# Redesigning a Two-Helix Minibinder Against a Lytic Transglycosylase Domain-Containing Protein

The target is a lytic transglycosylase domain-containing protein from Chromatiaceae.

Target sequence: MRLVAAASASQAIPTSLAATARSTPAPTVAATSTRFLEGTLWAAIARRHGLDPYLLYAVALQETRHRAGPHTSAPWPYALRGPKGAQFPGSRQAAERALRQLMTRHRRQAIDVGLMQINLYWHGDKVADPVQLLDACTNLEIAAEILAEAIRSAPGDRELGVGRYHHWKDPAIARAYGRRVLRMVRAMMAPE

Starting binder sequence: MREIYEKYQKKKDELKAKFLEKLKNAKDEEEREEAEIRFMVKTGILLNKMYKEVAKALEEEEQ

Co-folded model of the target and the binder:
Amino acid sequence: MRLVAAASASQAIPTSLAATARSTPAPTVAATSTRFLEGTLWAAIARRHGLDPYLLYAVALQETRHRAGPHTSAPWPYALRGPKGAQFPGSRQAAERALRQLMTRHRRQAIDVGLMQINLYWHGDKVADPVQLLDACTNLEIAAEILAEAIRSAPGDRELGVGRYHHWKDPAIARAYGRRVLRMVRAMMAPE
Amino acid sequence: MREIYEKYQKKKDELKAKFLEKLKNAKDEEEREEAEIRFMVKTGILLNKMYKEVAKALEEEEQ
């Protein structure tokens, strides 16, 4: 059943997102701290950038909440945010069309793209074409670089550093975001 | 493949129902934030489990 039905069902969960969850073998880390992310692209990319895999994944979850609302909780490689709200196209082709429409109608400041909700105004110059941000691996690599830079900008102040991924200039907004992300990291590491 | 998605959709619905109940009963902003964080974390863990099952099913269909 990898047929049309599986492809249609996987429009919400494309092969690239499944590969994101199962891709590169992770280097050995304390087994209890990376258990459900072990062997995923999250773990591989996070470690390549000197990041905790749980931190990177927590940012992904928080971006879903901030862009789509508190009842939406799934990172999506084709997620788009524009002035009128979030869209979740089910295919790469549909996502490219939606992204081009957003870019035609709206300023880059108002457009966030892909798995980690990368803003086109602040970070769009990191790719030759914004549609490249619809690739989960490309998006996650760029996001990991941004997060690592944000953390380095505030040594000794983890809440502010993490929060600068979301909002660089306003410390109150940044700290609120960072505090929530760090609480998620702790919750991921606590047994249920 | 459809069975995997249906199984995980049912589990997501159960998580959402528990989350909404916790929100309804939350006494202050701290309890609301904790409920949201737990919901997002549990859903994220569930999502990764589903992806691993999907990837395995696709691999088995390579024959």

Every structure and every change in binding described here was computed, not measured in a laboratory.

## K56Q

The first substitution replaced K56, on the binder's second helix, with glutamine. The lysine made no steady contact with the target. Binding-wise, the K56Q variant was predicted to be improved, and it became the working design. Q56 made no steady contact either, and the binder's T43 lost its packing against target S73. The contacts therefore do not explain the gain.

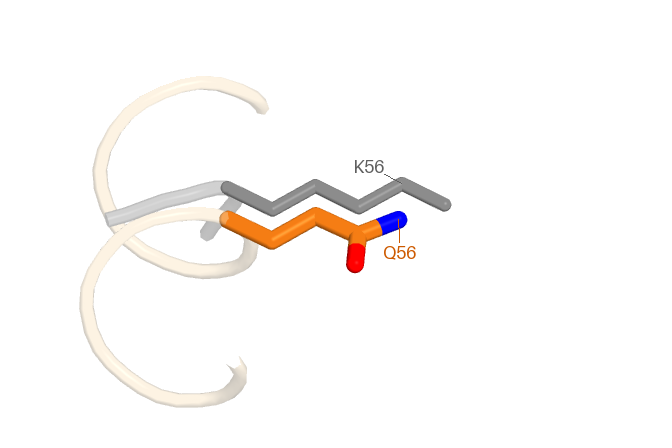
The K56Q substitution, with the old side chain in gray and the new one in orange; no target residue (blue) lies close enough to be drawn. Dashes in these pictures mark polar contacts in a single prediction; a bond that most other predictions lack is treated as absent in the text.

## K16G

K16, on the binder's first helix, made only slight contact with target H71. This variant replaced it with glycine. The model expected the K16G variant to associate far less readily than the working design, which was kept. No trustworthy placement of the variant emerged, so its contacts cannot be read. Glycine loosens helices, and that may have cost more than the minor contact itself.

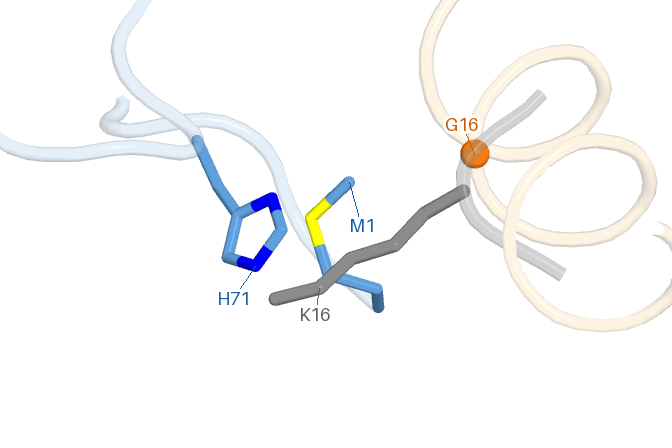
The K16G substitution, shown near target residues M1 and H71.

## E30Q/F39R/K52V

Three substitutions on helix 2 came together. E30 formed a salt bridge with target R183, F39 lightly touched P70 and H71, and the side chain of K52 hydrogen-bonded to the backbone of F36 and E38. With E30Q/F39R/K52V, the binder was predicted to hold the target much less firmly, and the working design stood. The variant's pose was too uncertain to interpret. Glutamine carries no charge and valine's side chain cannot hydrogen-bond, so two polar links were probably lost, though the trial cannot divide the blame.

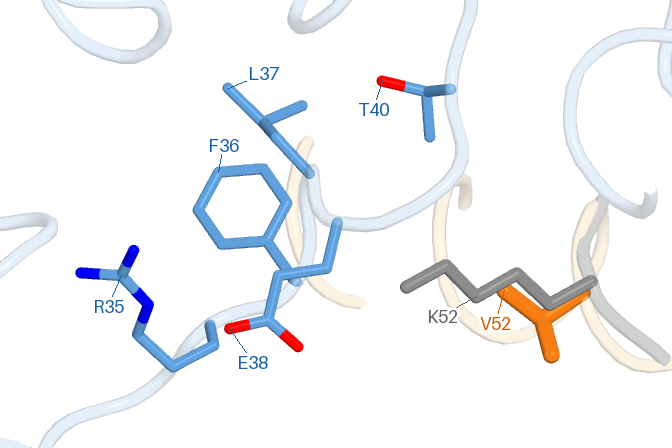
The K52V substitution from this variant, laid onto the earlier design's pose, with target residues F36, L37 and E38 among those drawn.

## M40Y

M40, midway along helix 2, packed on target L61 and R65. Here it became tyrosine. Recognition of the target was predicted to deteriorate severely with M40Y, and the variant was set aside. Its binding pose could not be resolved with confidence. A plausible reason is that a rigid, bulky ring fits this spot less well than methionine's slim, flexible chain.

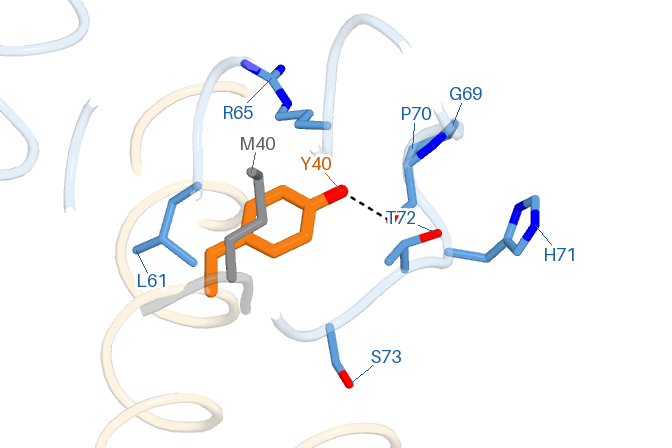
The M40Y substitution, with target residues L61, R65, P70 and H71 among those drawn.

## K12F/I37V/E59A

On helix 1, K12 grazed target A6 and S73. On helix 2, I37 packed on R180, R183 and M184, while E59 had no steady contact. All three were changed at once. Tagged K12F/I37V/E59A, the binder was now predicted to bind the target far less readily, so the working design was unchanged. No dependable interface was modelled. Valine is smaller than isoleucine and may have covered the R180–M184 surface less fully, but the other two substitutions could equally be involved.

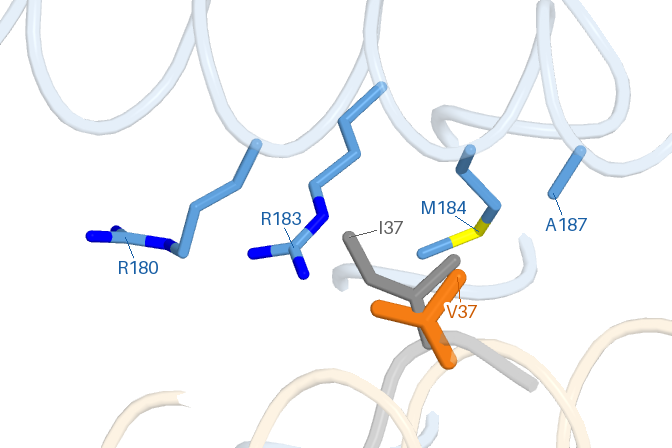
The I37V substitution from this variant, beside target residues R180, R183, M184 and A187.

## D13E

D13, on helix 1, had no steady contact with the target, and this variant lengthened it to glutamate. Binding-wise, D13E was predicted to be essentially unchanged, and it was not carried forward. E13 also stayed clear of the target, although the binder's K52 now packed on A21. The substitution kept the negative charge at a position away from the interface, which fits the flat result.

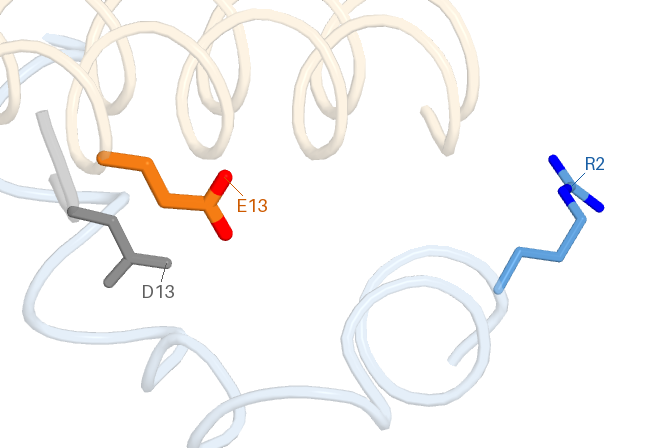
The D13E substitution, shown near target residue R2.

## E59D

E59, near the end of helix 2, likewise made no steady contact. Aspartate took its place. The E59D variant was predicted to associate about as readily as the working design, which remained in place. D59 gained no steady contact. Here too, the charge was preserved where the target was not engaged.

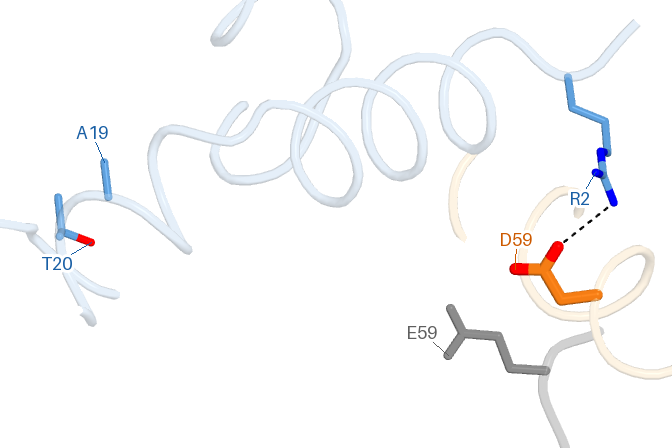
The E59D substitution, shown near target residues R2, A19 and T20.

## F19V/M40F/A55Q

F19, on helix 1, packed on target H71. On helix 2, M40 packed on L61 and R65, and A55 lightly met A19. With F19V/M40F/A55Q, the binder was predicted to hold the target much less firmly, and the substitutions were dropped. The model gave no reliable pose. A ring had again replaced M40, which may have been unwelcome beside L61 and R65, but the companion changes prevent a firm assignment.

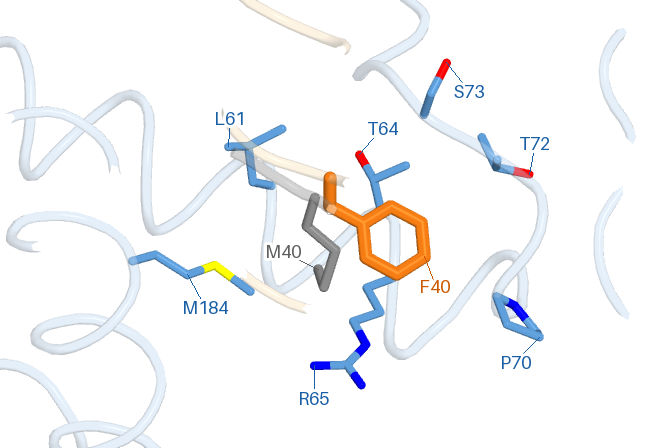
The M40F substitution from this variant, with target residues L61, R65 and M184 among those drawn.

## L20D/I37V/M40L

L20, on helix 1, brushed target H71. I37 packed on R180, R183 and M184, and M40 on L61 and R65. All three were replaced. Recognition was predicted to deteriorate sharply with L20D/I37V/M40L, leaving the working design as it was. Again, no pose could be trusted. Both helix 2 substitutions altered the shape of nonpolar side chains that met the target, a possible cause, while L20D added a charge whose effect cannot be separated.

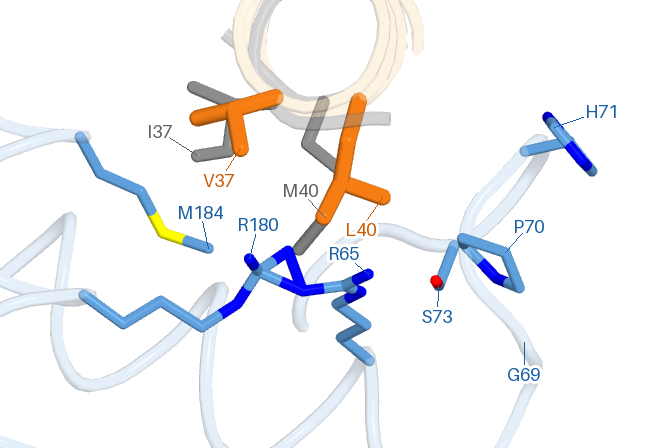
The M40L and I37V substitutions from this variant, with target residues R65, R180 and M184 among those drawn.

## Y5R/L20Q/L47V

In the working design, Y5 had no steady contact, L20 only brushed target H71, and L47, on helix 2, lightly touched Y57 and A74. Tagged Y5R/L20Q/L47V, the binder was now predicted to bind the target more readily, and all three substitutions were carried forward. R5 touched A12 slightly, Q20 made no steady contact, and V47 packed on A74. Elsewhere, K52 packed on A21 and V54 on I13. The compact valine may suit small A74, but the trial does not isolate its contribution.

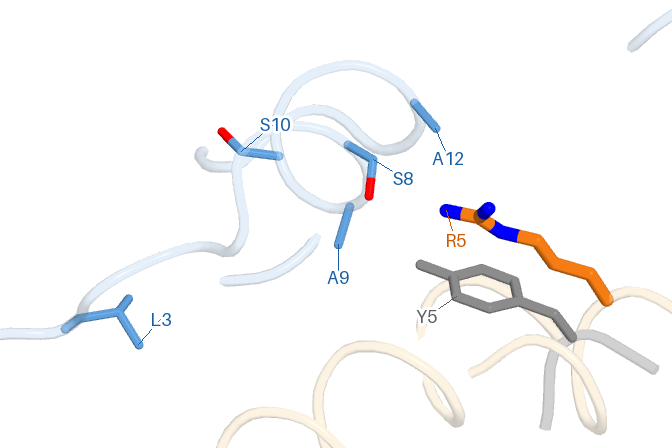
The Y5R substitution from this variant, near target residues L3, S8, A9, S10 and A12.

## N48I

N48, on helix 2, packed on target F36. Isoleucine replaced it. Binding-wise, the N48I variant was predicted to be improved, and it became the working design. The pose shifted, and I48 packed on F36, L37, W42 and Y57. Packing by R38 on A187, K52 on A21 and V54 on I13 was lost. The likely reason for the net gain is that a nonpolar side chain suits this largely aromatic patch better than a polar amide.

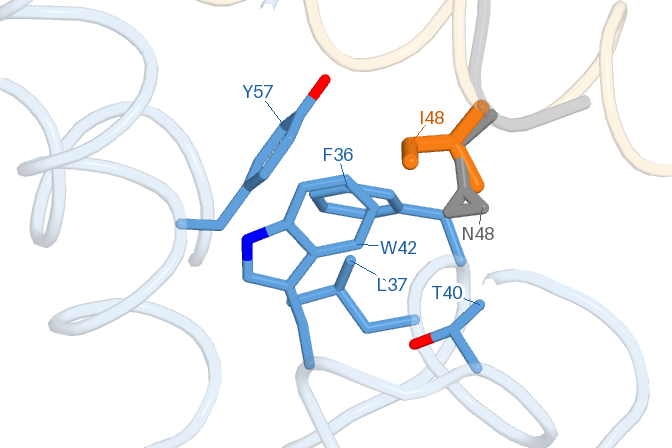
The N48I substitution, among target residues F36, L37, T40, W42 and Y57.

## I45L/I48E/Y51F

I45 packed on target F36, and the newly installed I48 on F36, L37, W42 and Y57. Y51 lightly touched A18, A74 and P75. The I45L/I48E/Y51F variant was expected to associate far less readily than the working design, which was retained. The pose moved. L45 kept F36, E48 packed on F36 and Y57 and hydrogen-bonded to W42 and Y57, and F51 packed on I13 and L17. F19, V54 and A55 also gained packing, on H71, I13 and A18. These additions did not rescue the prediction; a charge placed among aromatic residues is a reasonable suspect, though not an isolated one.

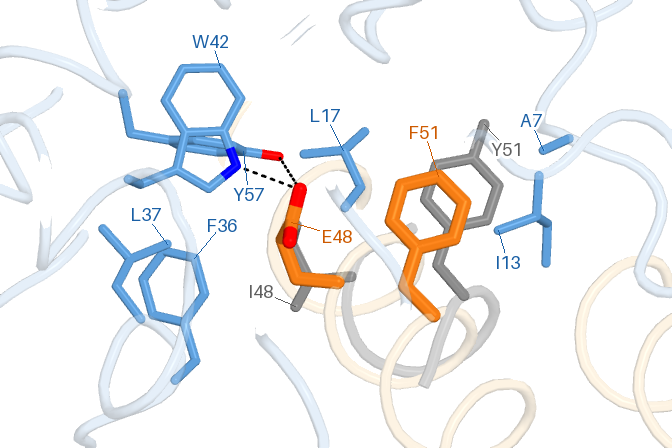
The I48E and Y51F substitutions from this variant, with target residues F36, W42, Y57 and I13 among those drawn.

## Y51I

Y51 was then changed alone, from the tyrosine that lightly touched target A18, A74 and P75 to isoleucine. With Y51I, the binder was predicted to hold the target about as firmly as before, and the working design stayed. I51 touched only A18, and weakly. Since the original contacts were slight, little may have been at stake.

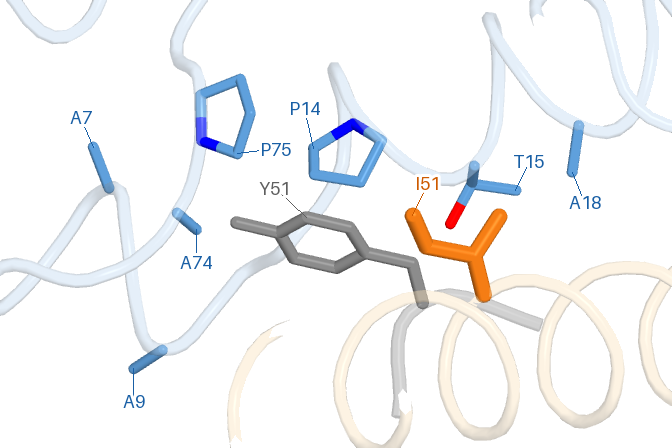
The Y51I substitution, with target residues A18, A74 and P75 among those drawn.

## K52R

The side chain of K52 hydrogen-bonded to the backbone of target F36 and E38. Arginine replaced it. Recognition was predicted to continue essentially unaltered with K52R, so lysine was kept. R52 preserved both hydrogen bonds and packed on A21, while the binder's E59 gained a salt bridge with target R22. Arginine shares lysine's positive charge and hydrogen-bonding ability, which probably explains the tolerance.

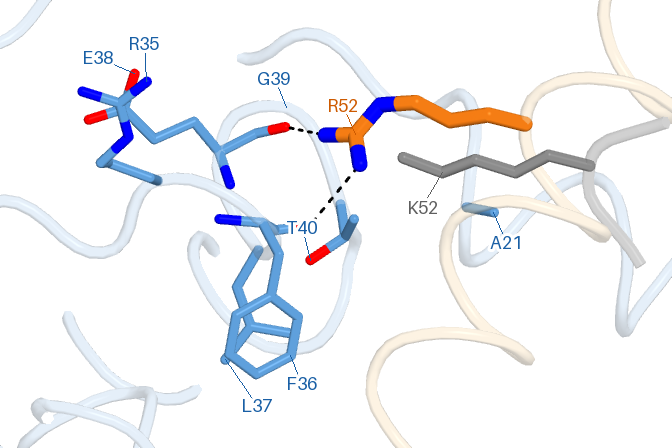
The K52R substitution, with target residues A21, F36 and E38 among those drawn.

## E30A/I37E/L58F

E30 held target R183 in a salt bridge, I37 packed on R180, R183 and M184, and L58 lightly touched T15. Tagged E30A/I37E/L58F, the binder was now predicted to bind the target less readily, and the working design was kept. The pose shifted. A30 had no steady contact, E37 packed on R183 and M184 and formed a salt bridge with R183, and F58 grazed R22. I45 gained packing on M188, but E33 lost its salt bridge with R180 and its packing on R183, and E34 lost its salt bridge with R183. One new charge pair probably did not repay those losses.

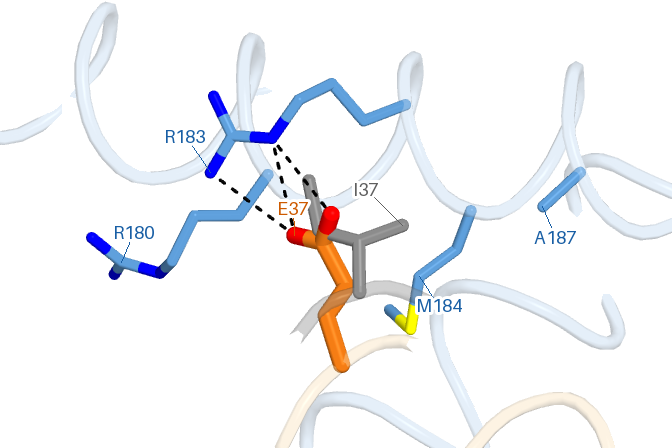
The I37E substitution from this variant, beside target residues R180, R183, M184 and A187.

## K12N

K12, on helix 1, now had no steady contact. Asparagine replaced it. Binding-wise, the K12N variant was predicted to be much the same, and it was not adopted. N12 packed on target L3, and Q9 hydrogen-bonded through its side chain to the backbone of L3. These extra contacts brought no clear predicted benefit, for reasons the model does not reveal.

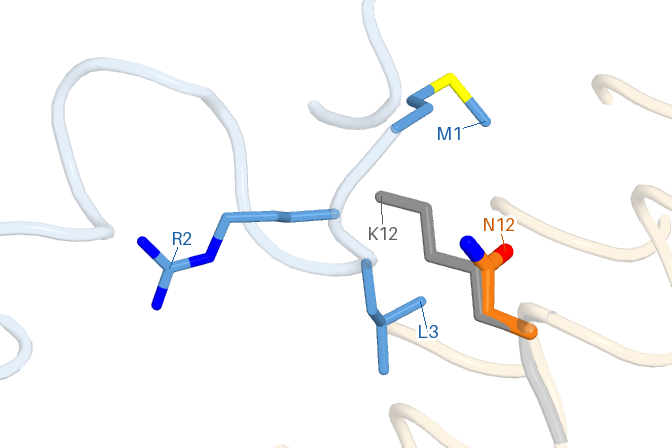
The K12N substitution, with the old binder laid onto the new pose, near target residues M1, R2 and L3.

## G44E

G44, on helix 2, hydrogen-bonded through its backbone to target Y57. Glutamate replaced it. The G44E variant was expected to associate far less readily than the working design, which stood. E44 packed on L61 and A74, and the pose shifted. R38 gained a hydrogen bond to the backbone of P191, and K42 to those of A187 and A190, but E30 lost its salt bridge with R183 and E36 its bridges with R65 and R180. Most likely, a large side chain did not fit where glycine had sat close to the target.

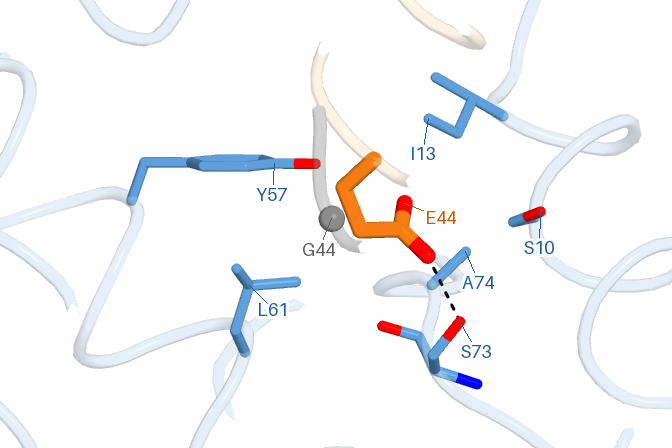
The G44E substitution, with target residues Y57, L61 and A74 among those drawn.

## R5L

R5, acquired earlier on helix 1, lightly touched target A9 and S10. Leucine replaced it. With R5L, the binder was predicted to hold the target about as firmly as before, and R5 stayed. The pose shifted, and L5 made only slight contact with I13. One weak contact had replaced another, consistent with the small effect.

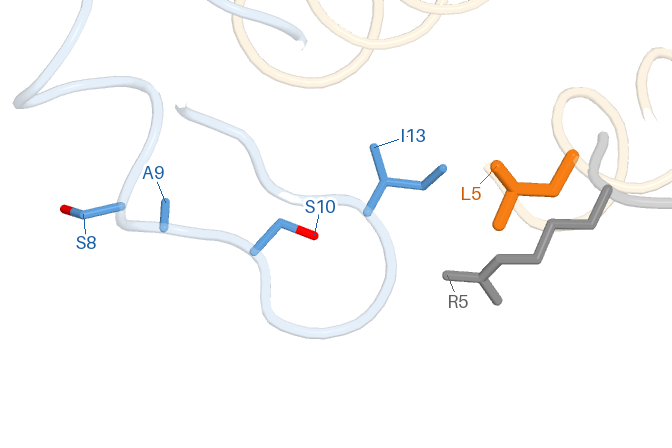
The R5L substitution, near target residues S8, A9, S10 and I13.

## The final design

The best design carried K56Q, Y5R, L20Q, L47V and N48I, and was predicted to bind far better than the starting design.

Final binder sequence: MREIREKYQKKKDELKAKFQEKLKNAKDEEEREEAEIRFMVKTGILVIKMYKEVAQALEEEEQ

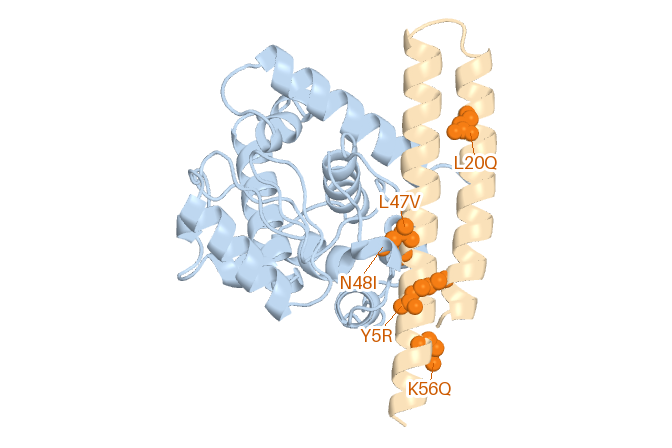
The whole final complex, with the target in pale blue, the binder in pale orange, and the side chains that differ from the start as orange spheres.

## What this target wants from a binder

The predictions favor a binder whose second helix carries the interface. Its acidic residues E30, E33, E34 and E36 face target R65, R180 and R183, and should keep their negative charge; variants that lost E30's charge fared worse, though always alongside other changes. I37 is best left as isoleucine, and M40 as methionine. Tyrosine at 40 failed alone, while the other replacements at these two positions failed only in combinations.

Position 44 calls for glycine, close to Y57. Position 48 gives the clearest positive lesson: a nonpolar side chain suits F36, L37, W42 and Y57, and glutamate there is best avoided. I45 adds packing on F36, and a small valine at 47 sits well on A74. Position 52 needs a positively charged side chain that can hydrogen-bond to the backbone of F36 and E38; lysine and arginine serve equally.

Positions 5, 12, 13, 51 and 59 tolerated single substitutions, so they offer freedom more than binding. Distance from the target is no guarantee of safety, however: glycine at 16 was predicted to be very costly, while glutamine at 56 helped for reasons the contacts do not show.